Tuning a minibinder against a four helix bundle protein

The target is a four helix bundle protein from Bacteroidota.

Target sequence: MENTGNRIVDISFEFALNVIKFTEMLEDQRIYRLADQLWRSGTSIGANIEEAQCAETRLDFIHKLKIAAKECEETSYWLKICRRHERYPFDESLWQQNEEIKRILSAIIGTSRRRLNNRNRKQ

Starting binder: SDLDESDLEDLIEIVRFFFKDIAEDGDLTQDDVEVLAEVLRDYLPNNPDVVQQIVDVLEEAMTSDDKAAKKREIIRLLRDFHNQ

Co-folded model of the target and the binder:
Amino acid sequence: MENTGNRIVDISFEFALNVIKFTEMLEDQRIYRLADQLWRSGTSIGANIEEAQCAETRLDFIHKLKIAAKECEETSYWLKICRRHERYPFDESLWQQNEEIKRILSAIIGTSRRRLNNRNRKQ
Amino acid sequence: SDLDESDLEDLIEIVRFFFKDIAEDGDLTQDDVEVLAEVLRDYLPNNPDVVQQIVDVLEEAMTSDDKAAKKREIIRLLRDFHNQ
Repeated sequence: MENTGNRIVDISFEFALNVIKFTEMLEDQRIYRLADQLWRSGTSIGANIEEAQCAETRLDFIHKLKIAAKECEETSYWLKICRRHERYPFDESLWQQNEEIKRILSAIIGTSRRRLNNRNRKQ
Repeated sequence: SDLDESDLEDLIEIVRFFFKDIAEDGDLTQDDVEVLAEVLRDYLPNNPDVVQQIVDVLEEAMTSDDKAAKKREIIRLLRDFHNQ
């Protein structure tokens, strides 16, 4: 994948690839159900961020980023299970990457949503 | 400095999106400044002076005809602090 010059797009794509690698390791250990859930949620983050880049309205942009943020929360949940389970592997780098994405999304959503609210009030 | 390379690049991305939104919609308001200020305080909890320098530039940007120059100044301040 080429570097797009858009940091959130690039880091979320790299995260998706890292999620895929980790879920293959889970499957090697026969942890199929968690691998399926984590694969879906972890790869959906970048997919929704990519769709947000094509948004025609600010409302659609915020909506797509909110979906990505919800997928980050679900991903956190599956990773917490990995951290607490005695026999499951845990990837600290994957945890930190997901936390970074959540933080950026929260900041972008917050600033964009504030501007929408200001427009509604001025009428 | 308390701002490592990863946090620096994340903040720069947030600042770029913030100013892109402003360019598409028009005005930068005091409410917008405060929202970004909260993000800055989250990343720089121990450096209120640096946050205030950036807030001062944001407040200047509210009335500036060249908001892109103010964006570049904010990015420069962040990079300078990182390098300290």

All structures and binding effects described here are computed predictions rather than measurements.

What happens when the binder takes D21Q, I22W and D31N together?

Prediction: it binds more weakly than the start. Binder D21 originally hydrogen-bonds to target R58 and S112, I22 rests on target R115, and D31 grazes target R114 and N118. The variant cannot be placed reliably, and no single swap can be blamed.

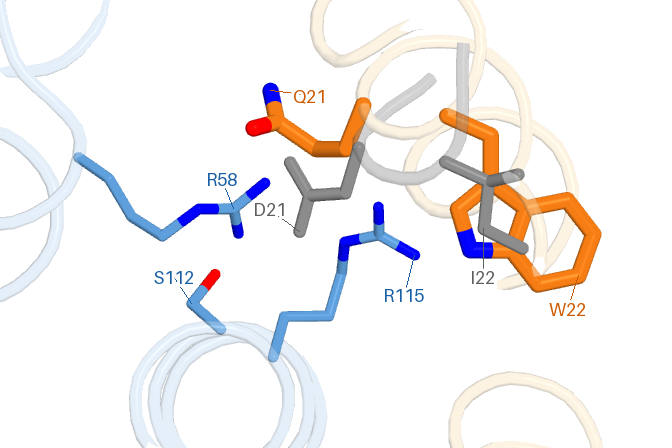
D21Q and I22W near target R58, S112 and R115, with old side chains gray, new ones orange and target residues blue. These views use one predicted model apiece and draw its polar contacts as dashes; the description keeps to bonds found in a majority of the models.

How does D42Y fare?

Prediction: binding is far weaker. D42, on the binder's second helix, forms a salt bridge and a backbone hydrogen bond with target R103. Tyrosine's placement is uncertain, but losing the negative charge is a plausible cause.

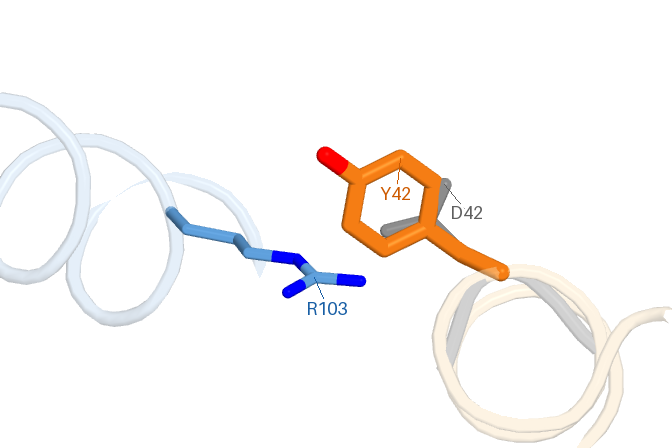
D42Y, overlaid on the earlier pose, beside target R103.

What does D21Q do alone?

Prediction: the variant binds far more weakly. Glutamine is longer than aspartate and neutral, which may upset the hydrogen bonds to target R58 and S112, though there is no dependable structure to check.

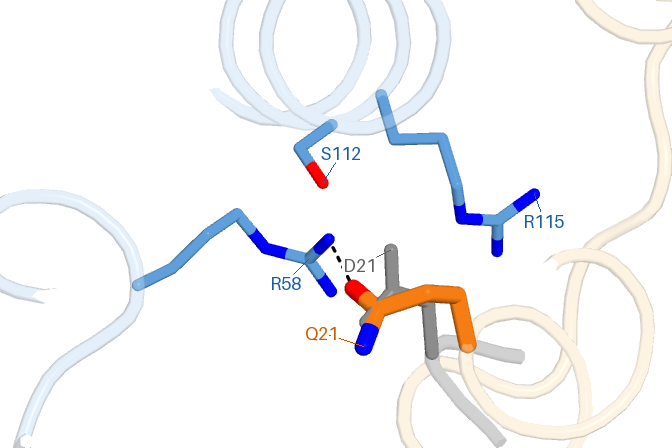
D21Q with target R58, S112 and R115.

What about E13K?

Prediction: it binds far more weakly. Binder E13 lies against target R7 and hydrogen-bonds to the backbone of R7 and I8. The new arrangement is unresolved, but lysine cannot accept such bonds and would bring positive charge near an arginine.

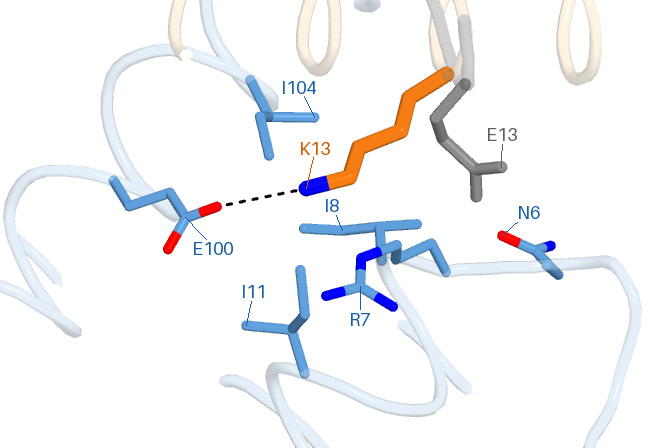
E13K among target N6, R7, I8 and I104.

How do D10A, E13R and D42M fare together?

Prediction: binding is far weaker, so the start remains the current lead. The swaps remove the acids that pair with target R7 and R103, along with the glutamate that holds the target's backbone. With no trustworthy pose, their separate costs are unknown.

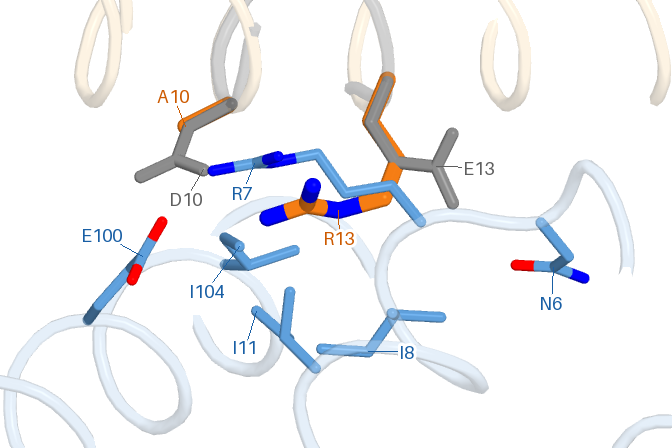
D10A and E13R, overlaid on the earlier pose, near target R7, I8, E100 and I104.

What does E13F do?

Prediction: it binds far more tightly and becomes the current lead. Phenylalanine gives up the backbone hydrogen bonds but keeps touching target R7 and settles against I8 and I104. Covering those isoleucines with a nonpolar ring probably outweighs the losses, which include the salt bridge from binder D25 to target R119.

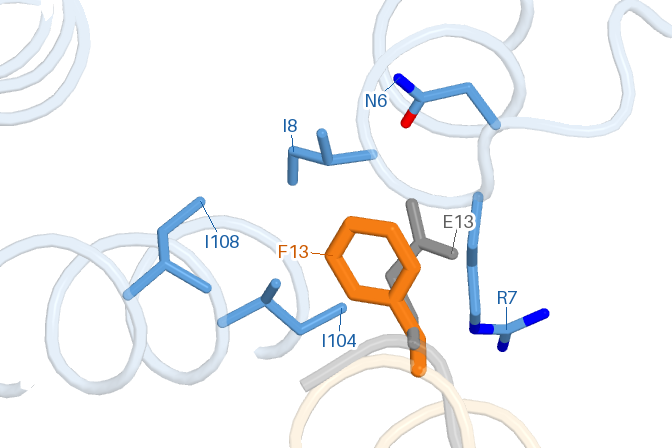
E13F with target N6, R7, I8, I104 and I108.

How does the current lead respond to E9K?

Prediction: binding is about the same, and the swap is not kept. Either side chain leans on target R7, suggesting that charge matters little here. Elsewhere, binder D25 gains contact with target R119, while binder D32 stops packing against target R115.

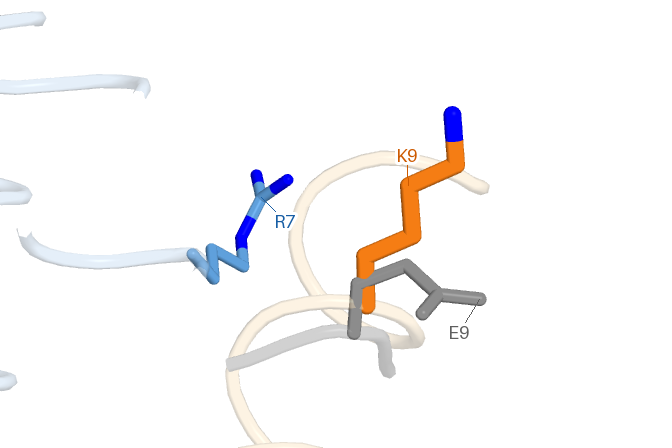
E9K beside target R7.

What happens with D32T?

Prediction: this design binds far more weakly. Binder D32 sits against target R115 and forms a salt bridge with it. Neutral threonine cannot replace that pairing, a likely explanation, although its own contacts are uncertain.

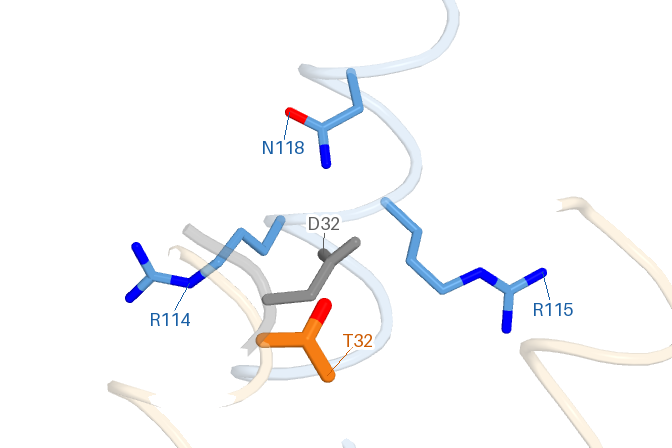
D32T with target R114, R115 and N118.

What about a trial of D10L, F17I and D27S?

Prediction: the combination binds far more weakly. It removes the acids paired with target R7 and K122, plus the ring lying on target F61, I108 and T111. No reliable placement emerges, and any of the swaps could be responsible.

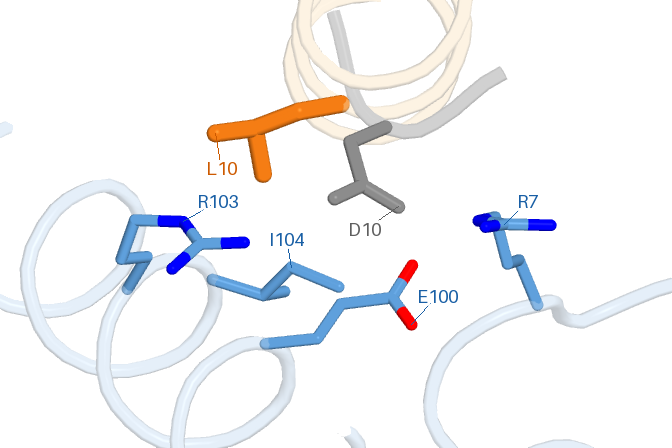
D10L near target R7, E100, R103 and I104.

How do D21Q and Y43F do as a pair?

Prediction: the design binds more tightly, and both swaps join the current lead. Binder position 21 trades a salt bridge with target R58 and contact with R115 for a hydrogen bond to R58. Binder F43 rests on target R103, as tyrosine did. Binder E9 also gains a salt bridge to target R7, and binder F13 reaches target N6. Since D21Q alone hurt the start, Y43F is the likelier contributor, though the background has changed.

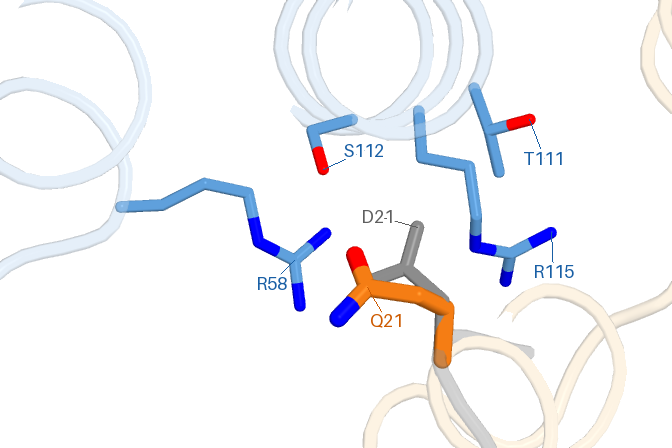
D21Q with target R58, T111, S112 and R115.

What does F43V do?

Prediction: binding is far weaker. Valine still touches target R103, but probably covers less of its long side chain than a ring does. The salt bridge from binder E24 to target R58 also goes, as does the packing of binder D32 on target R115.

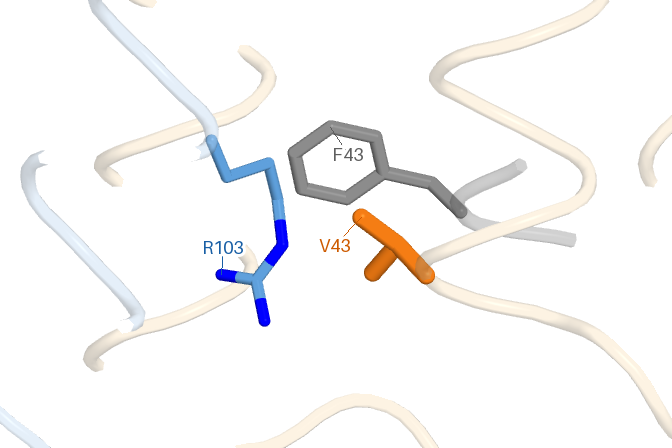
F43V beside target R103.

How does F17N fare?

Prediction: it binds more tightly and becomes the current lead. Phenylalanine touched target F61, I108 and T111, while asparagine reaches only I108, so the local contacts do not explain the gain. A shift in binder Q21 may contribute: it moves its hydrogen bond from target R58 to S112 and lies against both.

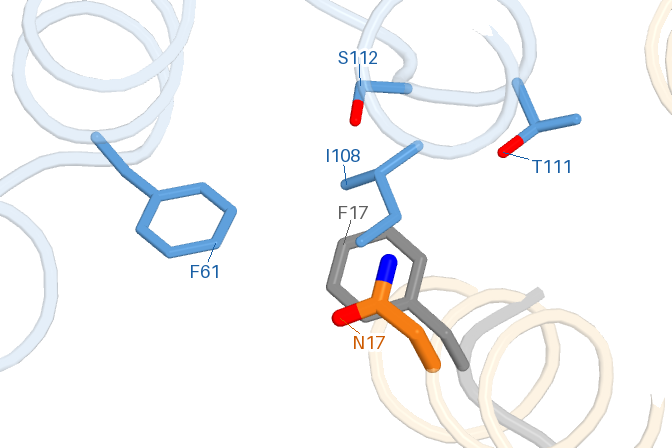
F17N with target F61, I108, T111 and S112.

What happens with F43Y?

Prediction: the variant binds far more weakly. Both rings rest on target R103, and binder Q21 loses its packing against target R58, which hardly explains so large a drop. The added hydroxyl may be costly to bury. This trial supports phenylalanine's part in the earlier paired gain.

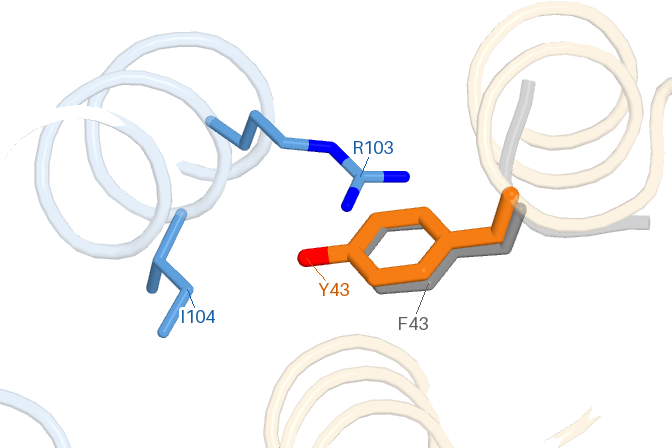
F43Y near target R103 and I104.

What about V35H?

Prediction: binding is essentially unchanged, so the current lead keeps valine. Valine touches only target T111. Histidine spreads over target A107, G110, T111 and R114, hydrogen-bonding to the A107 and T111 backbones and the T111 and R114 side chains. The cost of stripping water from these polar groups may cancel the benefit.

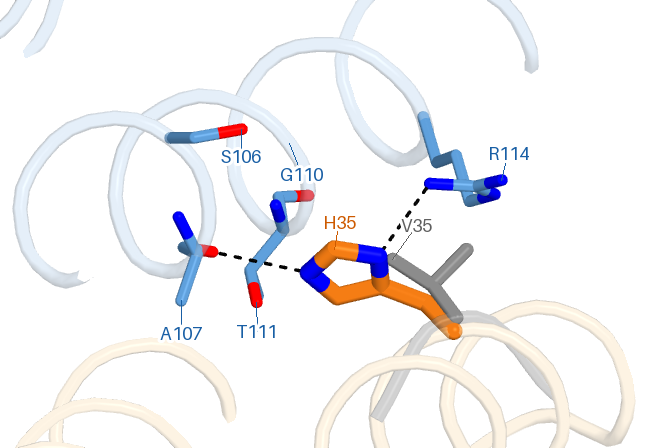
V35H with target S106, A107, G110, T111 and R114.

How do N17F, I22V and V35H fare together?

Prediction: this design binds more tightly, and all three swaps carry forward. Binder F17 again covers target F61, I108 and T111, and binder H35 makes much the same contacts as in the previous trial. Binder position 22 only brushes the target, at R113 before and R115 now. Binder Q21 returns its hydrogen bond to target R58 and lies against T111 and R115. Neither phenylalanine at 17 nor histidine at 35 was favored alone, so the swaps may cooperate, but I22V is never isolated.

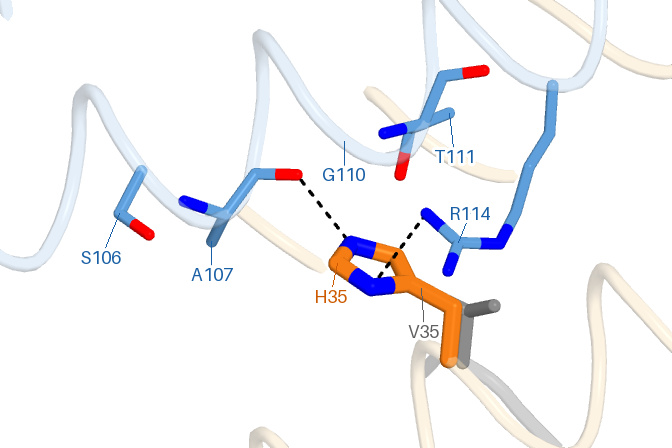
V35H beside target S106, A107, G110, T111 and R114.

What does F17Y do?

Prediction: it binds more weakly. Tyrosine keeps the ring's contacts with target F61, I108 and T111 and adds a hydrogen bond to S112. The contacts do not account for the loss, though that bond may not repay the hydroxyl's removal from water.

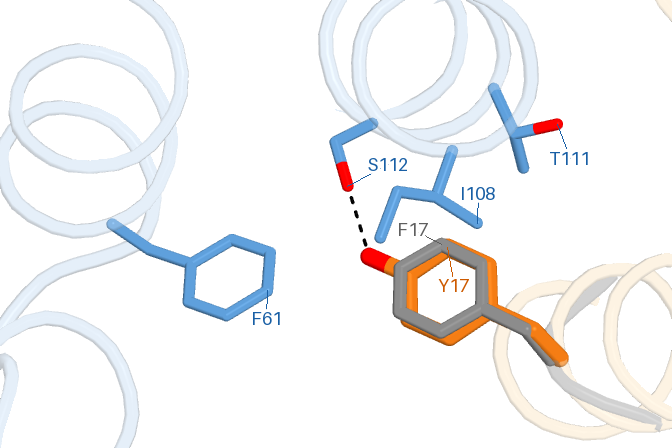
F17Y with target F61, I108, T111 and S112.

What happens with S6Q, E9Q and F13Y?

Prediction: binding holds about level, and the current lead stays. Binder position 6 exchanges hydrogen bonds to target R7 and E100 for simple contact with E100, while position 9 still touches target R7. Binder Y13 gains a hydrogen bond to target N6 but loses contact with I108. These changes may offset one another.

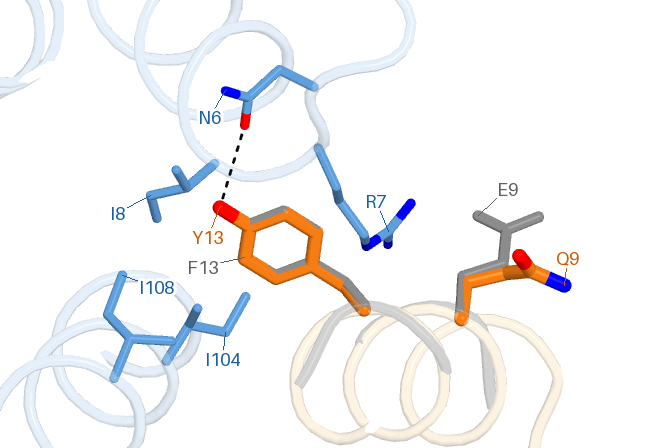
F13Y and E9Q near target N6, R7, I8, I104 and I108.

The best design overall carries E13F, D21Q, I22V, V35H and Y43F, and is predicted to bind far more tightly than the start, with a confidently modelled interface.

Final binder: SDLDESDLEDLIFIVRFFFKQVAEDGDLTQDDVEHLAEVLRDFLPNNPDVVQQIVDVLEEAMTSDDKAAKKREIIRLLRDFHNQ

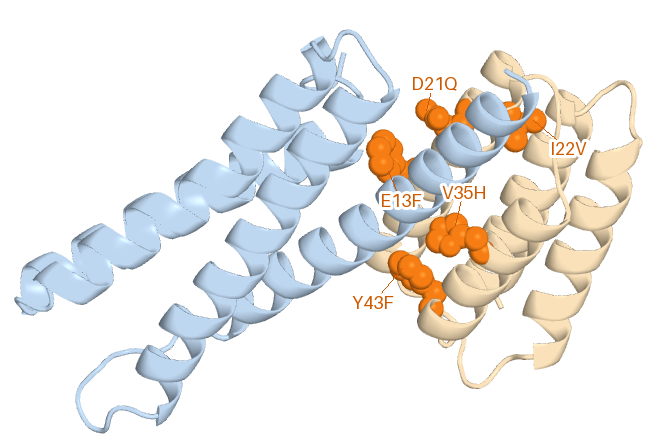
The final complex, with the target pale blue, the binder pale orange and side chains that differ from the start as orange spheres.

Against this target, the predictions favor nonpolar rings supported by acidic side chains. The clearest preferences are for phenylalanine at binder position 13, against target I8, I104 and I108, and at position 43, against target R103. Binder I14 and V39 add nonpolar contact around target A107. Among the acids, single swaps support keeping binder D32 and D42 opposite target R115 and R103. Binder D7, D10, E24, D25, D27 and D31 also form salt bridges, but none is tested alone.

Binder F17, Q21 and H35 suit the final combination, offering a ring for target F61 and I108 and hydrogen bonds for target R58 and R114, but their value appears to depend on their neighbors. Position 9 looks tolerant. The predictions disfavor lysine at 13, threonine at 32, tyrosine at 17, 42 or 43, and valine at 43, and they give no reason to assume that an extra hydrogen bond means tighter binding.